The target was a helix-turn-helix domain-containing protein from Clostridium.

Target sequence: MSKVLFLRRGYAIPQELVADKLGISRKTLRKKEKGEGDFTKSEMIAYTDILKNYDPELTVDEIFFN

Starting nanobody, numbered sequentially along the chain: EVQLQASGGGFVQPGGSLRLSCAASGSTSSIKIMGWFRQAPGKEREFVSAIFLTDPPVSYYADSVKGRFTISRDNSKNTVYLQMNSLRAEDTATYYCAPITGRLFSGGYDYWGQGTQVTVSS

Predicted starting complex, target first:
Amino acid sequence: MSKVLFLRRGYAIPQELVADKLGISRKTLRKKEKGEGDFTKSEMIAYTDILKNYDPELTVDEIFFN
Amino acid sequence: EVQLQASGGGFVQPGGSLRLSCAASGSTSSIKIMGWFRQAPGKEREFVSAIFLTDPPVSYYADSVKGRFTISRDNSKNTVYLQMNSLRAEDTATYYCAPITGRLFSGGYDYWGQGTQVTVSS
Repeated sequence: MSKVLFLRRGYAIPQELVADKLGISRKTLRKKEKGEGDFTKSEMIAYTDILKNYDPELTVDEIFFN
Repeated sequence: EVQLQASGGGFVQPGGSLRLSCAASGSTSSIKIMGWFRQAPGKEREFVSAIFLTDPPVSYYADSVKGRFTISRDNSKNTVYLQMNSLRAEDTATYYCAPITGRLFSGGYDYWGQGTQVTVSS
């Protein structure tokens, strides 16, 4: 389980909401969240922006690189 | 203001088990995620496990402990546990609990308390 999947599940954020914001399908999102594909830089930024609604101190580095 | 107290450490042989507790008191209503961290002498502090205090809870583990450690919480959500099974010498460390925020993930957390010592030795 990736850190980003942990946060999405814990905050109960719908897959569809994230997939729409990232511009990818729900299937692609599930694969990337499981580590079966890399997020692009723009996808990481968009995902982090969603998560900042729950914790404004979150950063791309914390979520995707640590 | 939140007060966190880690406890339950001790001396154990390889292959043994210990159960750590983290009791939270004070202004705990804003705490959504609790985590366990550990630091061995001469090493950087490392992440061990985290739990969302939701119902049902959501848990996350470092690869080094996955399958051996289990994080859980009590019904009050004021106590988090770390069940450590199949302990190895490399698990020897001081274990800390902390609320997990963005600041903590960025390494900006200023205090960790006393922690609880786990020593795995034959």

All structures, and the effect of every substitution, came from computational prediction rather than measurement.

Round 1 set F52Y/R103W against the starting design, and predicted binding was far weaker. The binder's Phe52, in CDR2, had rested against target Phe6, Leu7, Gly10 and Tyr11, while Arg103 in CDR3 only grazed target Glu62. The variant could not be placed reliably, so its contacts were unknown. A hydroxyl may have been unwelcome on that largely nonpolar patch, though the tryptophan could also have contributed.

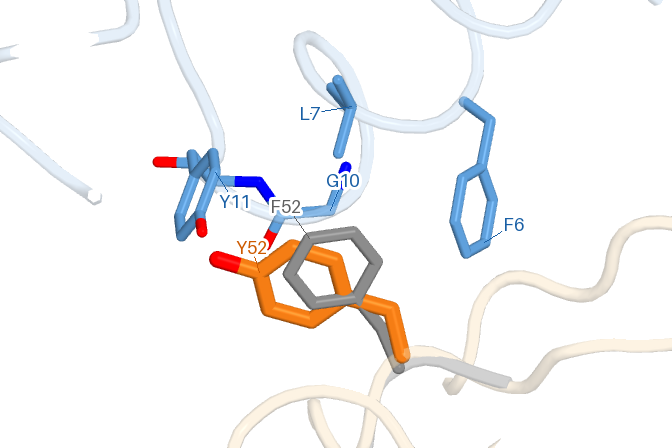
F52Y overlaid on the earlier pose, with the old side chain gray, the new one orange, and target Phe6, Leu7, Gly10 and Tyr11 blue. Each close-up shows one of several predicted models, with close polar atoms joined by dashes; the description keeps to bonds found in a majority of the models.

Round 2 looked at T101R/S106D, and the predicted call was little change in binding. In CDR3, Thr101 had brushed target Asp55 and Glu57, and Ser106 had brushed target Glu62. Neither replacement held a steady contact, despite the acidic partners near the new arginine. Binder Leu104 gained packing against target Leu58, but the starting sequence remained the working design.

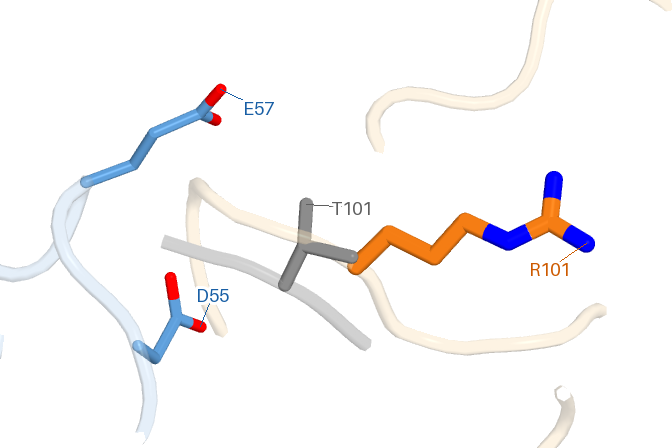
T101R with target Asp55 and Glu57.

For V58N/F105E in round 3, the modelled interface was much worse than that of the working design. Val58 in CDR2 had packed against target Phe6, Arg9 and Gly10, and Phe105 in CDR3 against target Lys3. No dependable pose emerged. Both substitutions made a hydrophobic contact residue polar, so either could have caused the loss.

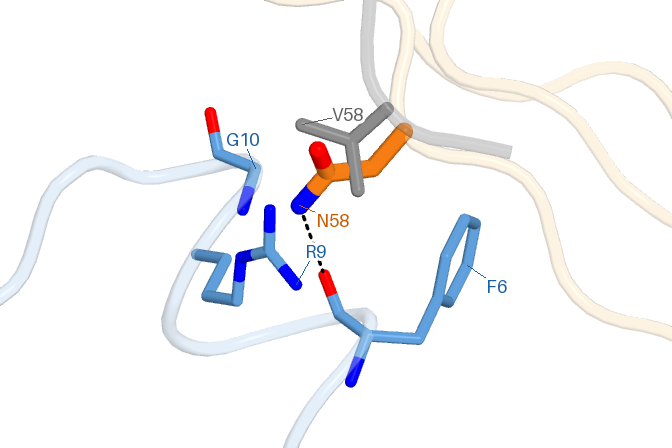
V58N with target Phe6, Arg9 and Gly10.

In the F52Y/S106D variant of round 4, the predicted interaction was greatly weakened, and the binder's placement became uncertain. S106D, at the edge of the interface, had been tolerated in round 2. Suspicion therefore fell on binder Tyr52, whose hydroxyl may have been crowded or left without a partner where phenylalanine had fitted.

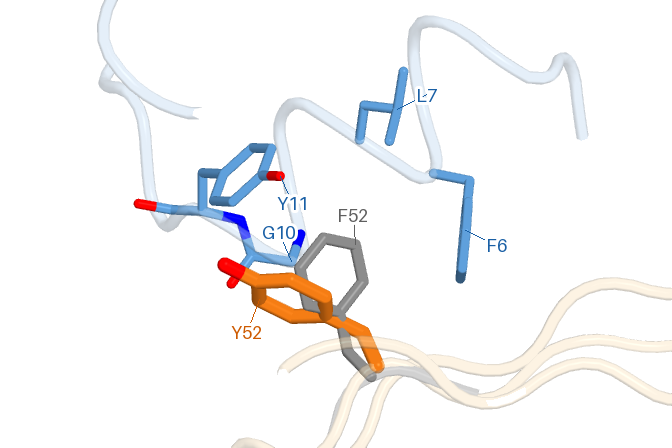
F52Y overlaid on the earlier pose, beside target Phe6, Leu7, Gly10 and Tyr11.

Round 5 compared S59G/R103L with the working design, and the two were about equivalent in predicted binding. Gly59 in CDR2 kept the serine's faint contact with target Met1 and Phe6. Binder Leu103 skimmed target Glu62, as the arginine had, and also Glu57. Neither original side chain seemed to contribute much in this design, and the pair was not carried forward.

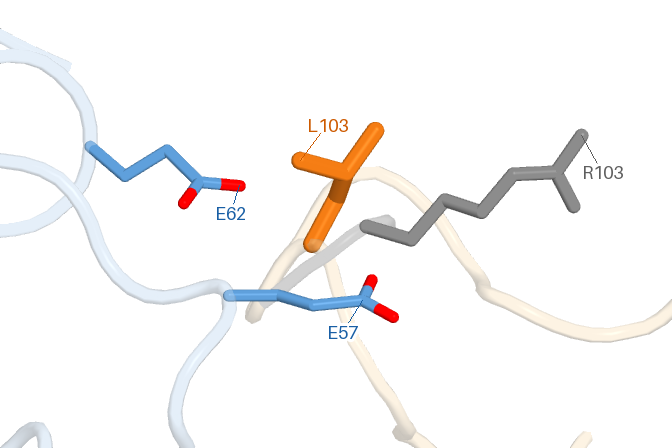
R103L with target Glu57 and Glu62.

Round 6 examined F52M/S59G, which was predicted to reduce binding sharply. The variant had no trustworthy pose. Since S59G had just been tolerated, the methionine was the likelier cause. Although hydrophobic, its flexible chain may have been a poor stand-in for the flat ring of binder Phe52 against the target helix.

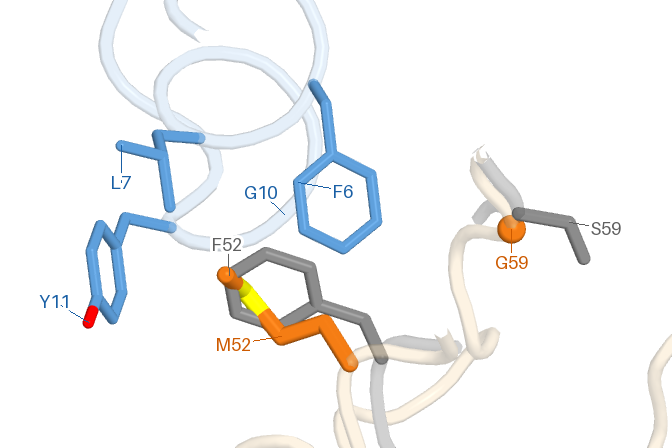
F52M/S59G with target Phe6, Leu7, Gly10 and Tyr11.

With I33R/V58L in round 7, the computed interface was worse than the working design's. Ile33 in CDR1 and Val58 in CDR2 had both leaned on target Phe6, and the new contacts could not be established. Arginine would bring a charge beside that ring, and leucine would need more room than valine, but their effects could not be separated.

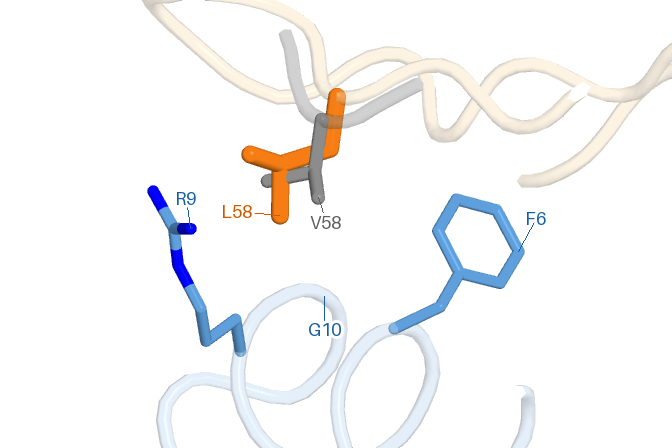
V58L with target Phe6, Arg9 and Gly10.

In round 8, with F52Y/T54D, the modelled interaction was severely weakened and no clear pose was found. Thr54 in CDR2 had made only glancing contact with target Gly10. F52Y had now fared badly with three different partners, which suggested that the tyrosine was the problem in this background, although it was never tried alone.

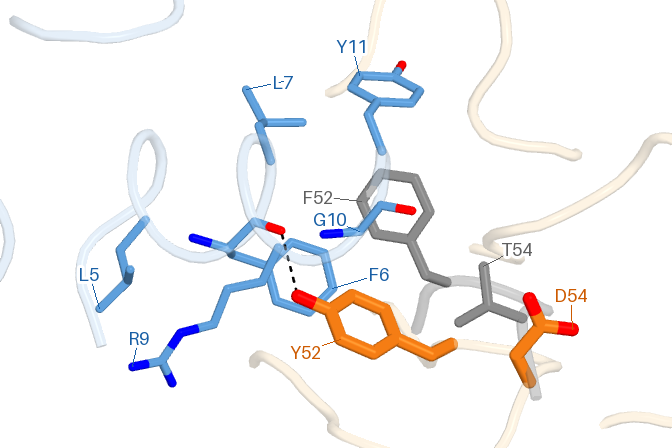
F52Y/T54D with target Leu5, Phe6, Leu7, Arg9, Gly10 and Tyr11.

Round 9 set F52G/F105Y against the working design, and predicted binding was weaker. Glycine removed the binder ring that had covered target Phe6, Leu7, Gly10 and Tyr11, and may also have loosened CDR2. Tyrosine added a hydroxyl to the binder ring beside target Lys3. The first was the more drastic change, but without a reliable pose or separate tests neither could be singled out.

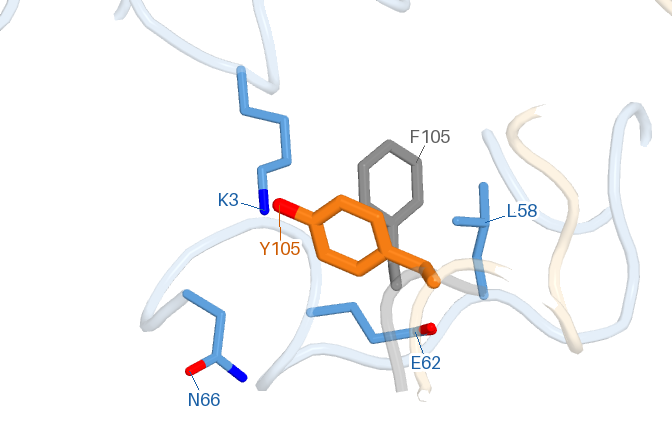
F105Y overlaid on the earlier pose, with target Lys3, Leu58, Glu62 and Asn66.

Round 10 looked at A50D/T54D, and the predicted call was a large drop in binding. The methyl group of Ala50 in CDR2 had sat against target Phe6, whereas binder Thr54 was peripheral. The variant's position was unresolved. Burying a carboxylate against an aromatic ring is usually costly, which made A50D the more plausible cause.

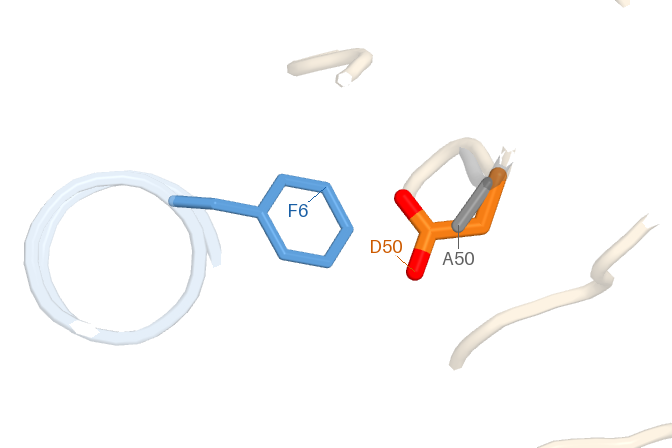
A50D overlaid on the earlier pose, next to target Phe6.

For V58K/S106A in round 11, the predicted interface was far poorer than that of the working design, with no convincing pose. Binder Ser106 had scarcely reached the target, but lysine replaced a compact valine lying against target Phe6 and Arg9. Lost packing and repulsion from that arginine were both possible. As in round 3, a polar residue at binder position 58 accompanied a large loss.

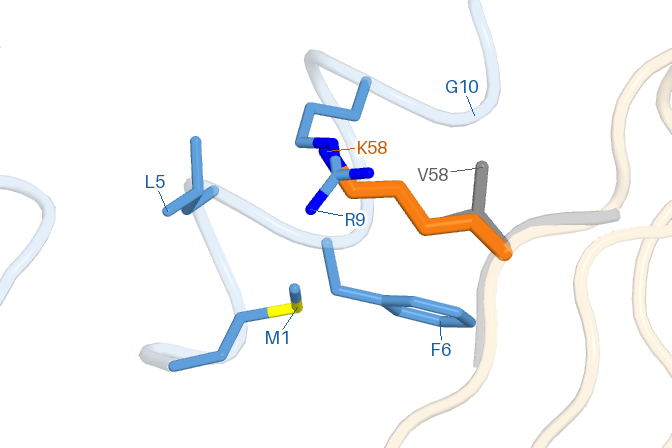
V58K overlaid on the earlier pose, with target Met1, Leu5, Phe6, Arg9 and Gly10.

In the A50I/F52A variant of round 12, the computed interaction was greatly weakened. Both CDR2 residues had touched target Phe6, and the pair added bulk at one site while removing it from the other. The binder could not be positioned with confidence. Isoleucine may have crowded the target ring, alanine may have left it poorly covered, or both.

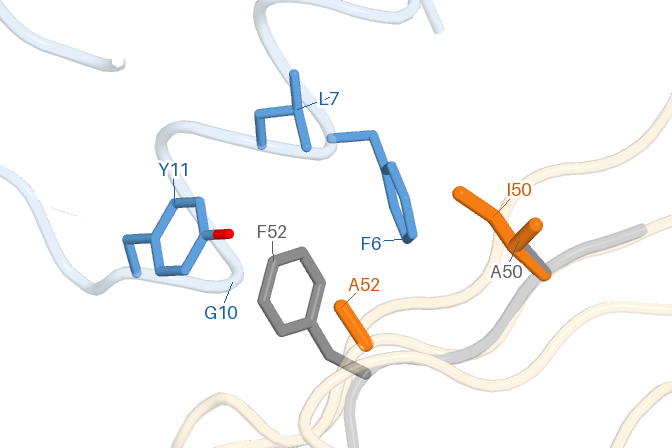
A50I/F52A overlaid on the earlier pose, with target Phe6, Leu7, Gly10 and Tyr11.

Round 13 compared I33F/G102Y with the working design, and expected binding was weaker. Binder Ile33 had packed against target Phe6, and the backbone of Gly102 in CDR3 had hydrogen-bonded to target Asp55. The new pose was uncertain. Either ring could have been too large, and replacing glycine may have disfavored the loop shape behind that bond.

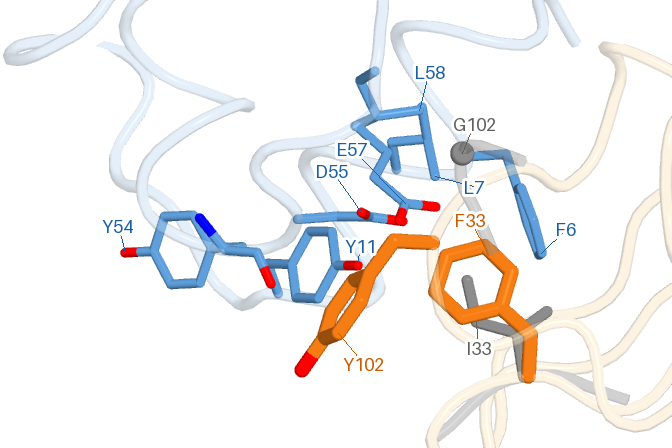
I33F/G102Y overlaid on the earlier pose, with target residues including Phe6, Tyr11, Tyr54 and Asp55.

Round 14 examined F105M/S106R, which was predicted to reduce binding. Methionine replaced the CDR3 ring that had lain against target Lys3. Arginine might in principle have paired with target Glu62, but there was no reliable pose to support this. Losing the ring was one possible explanation, and the working design was still the starting sequence.

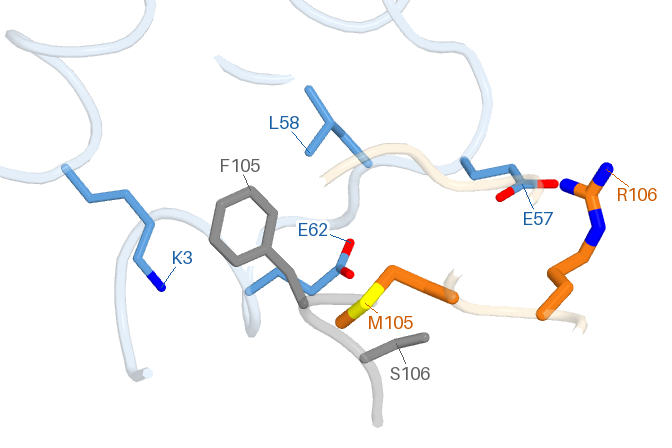
F105M/S106R overlaid on the earlier pose, with target Lys3, Glu57, Leu58 and Glu62.

With I100Y/T101S in round 15, the modelled interface was better than the working design's, and both substitutions were carried forward. Ile100 in CDR3 had made no consistent contact, whereas tyrosine just reached target Asp55 and Leu58. Binder Ser101 kept a light contact with target Glu57 but lost the threonine's with Asp55. The larger aromatic residue may have helped fill the interface, though such faint contacts did not fully explain the gain.

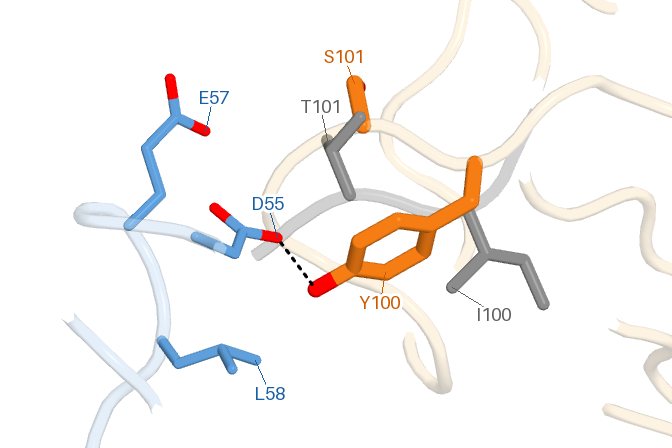
I100Y/T101S with target Asp55, Glu57 and Leu58.

In the T54H/L104M variant of round 16, the predicted interaction was strengthened, and this became the working design. The contacts did not account for the result. Binder Thr54 had grazed target Gly10, and the backbone of binder Leu104 had hydrogen-bonded to target Glu62, yet neither replacement engaged the target steadily. The binder's framework Tyr60 also lost its packing against target Met1.

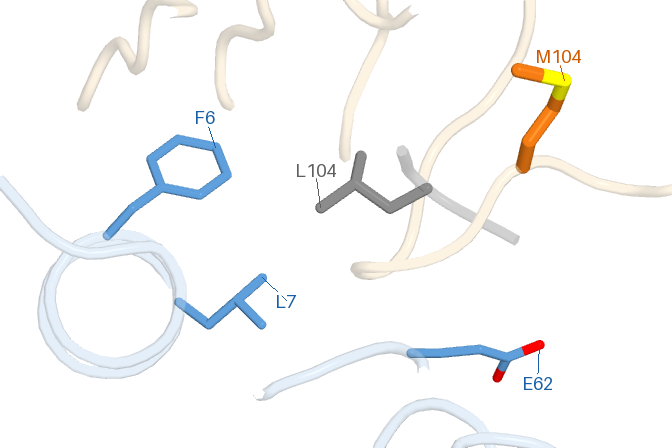
L104M with target Phe6, Leu7 and Glu62.

Round 17 set F52A/P57M against the working design, and predicted binding was stronger, so both substitutions were kept. Binder Ala52 only brushed target Phe6 and Gly10, giving up the ring's broad packing, and CDR2 position 57 had no lasting contact as proline or methionine. CDR1 took over part of the surface, with Lys32 now against target Tyr11 and Ile33 against target Gly10 and Tyr11. Binder Val58 lost its packing with target Met1 and Gly10.

Removing the ring may have let CDR1 approach the helix. F52A had been part of a large loss in round 12, but there it came with A50I and without the substitutions from rounds 15 and 16. Its effect probably depended on those surroundings, and a contribution from P57M could not be excluded.

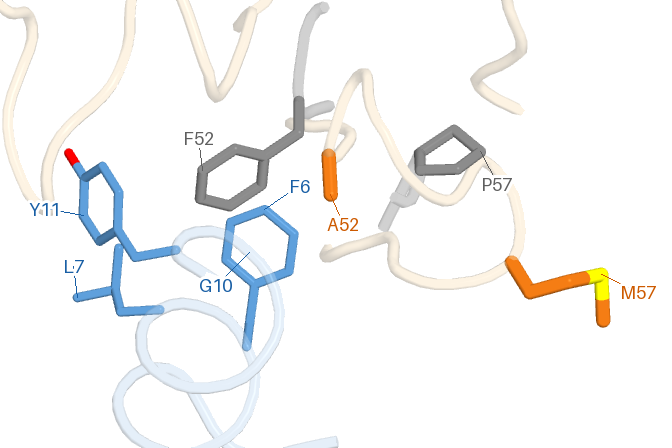
F52A/P57M with target Phe6, Leu7, Gly10 and Tyr11.

Round 18 looked at A52L/R103G, and the predicted call was reduced binding, so the pair was dropped. In the working design, binder Arg103 by now formed salt bridges with target Asp55 and Glu57 and packed against Leu58 and Glu62. Glycine kept only slight contact with the latter two. Binder Leu52 packed against target Phe6, Arg9 and Gly10. Nearby, binder Ile33 gained target Leu7, binder Val58 traded target Arg9 for Met1, and binder Tyr60 lost target Ser2. The missing salt bridges plausibly outweighed the added packing. Their absence in the starting design could explain why replacing the arginine had been harmless in round 5.

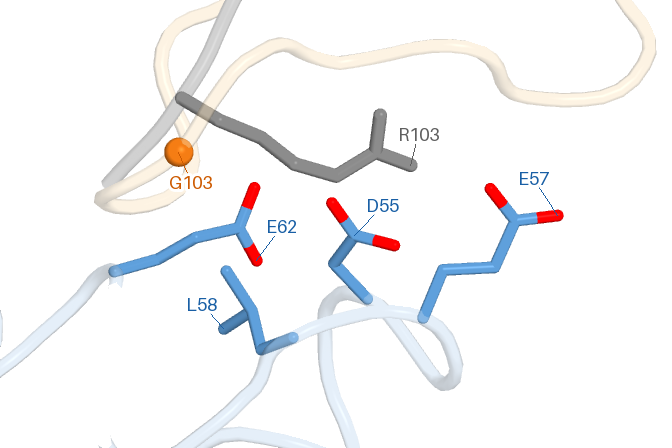
R103G with target Asp55, Glu57, Leu58 and Glu62.

The best design overall came from round 17 and carried F52A/T54H/P57M/I100Y/T101S/L104M. It was predicted to bind far better than the start, with a confidently modelled interface.

Final sequence: EVQLQASGGGFVQPGGSLRLSCAASGSTSSIKIMGWFRQAPGKEREFVSAIALHDPMVSYYADSVKGRFTISRDNSKNTVYLQMNSLRAEDTATYYCAPYSGRMFSGGYDYWGQGTQVTVSS

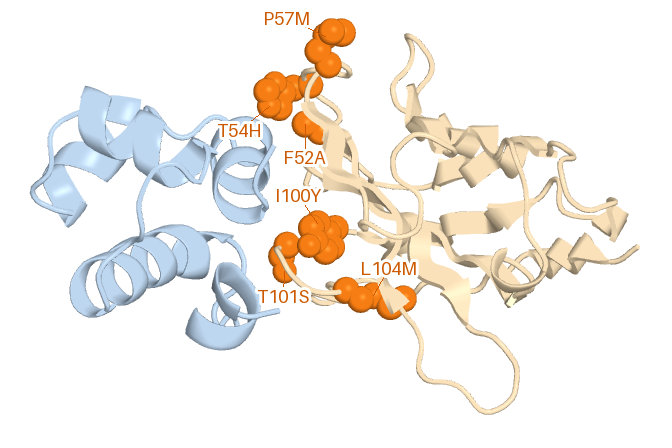
The whole final complex, with the target pale blue, the binder pale orange and the side chains that differ from the start as orange spheres.

The predictions favored a nonpolar cradle around target Phe6, formed in the best design by binder Ile33, Ala50, Val58, Tyr60 and Tyr100. The pattern was a small residue at 50, branched aliphatic residues at 33 and 58, and aromatic rings at 60 and 100. These rings extended the coverage, Tyr60 to target Met1, Ser2 and Lys3, and Tyr100 to target Leu7. Further along the helix, binder Lys32 and Ile33 met target Tyr11, and binder His54 now hydrogen-bonded to the backbone of target Arg9 and Gly10.

At the target's acidic patch, the predictions favored a long, positively charged side chain at binder position 103, able to reach target Asp55 and Glu57. Binder Ser101 added a hydrogen bond to that aspartate, and binder Phe105 lay against it.

The changes to avoid, all inferred from paired substitutions, were charged or polar residues at binder positions 33, 50 and 58, extra bulk at those sites or at Gly102, and replacement of Phe105. Binder position 52 depended on context. Every variant that replaced its phenylalanine in the starting design was predicted to bind worse, repeatedly so with tyrosine, yet the best design carried alanine there, with CDR1 sharing the surface that the ring had covered.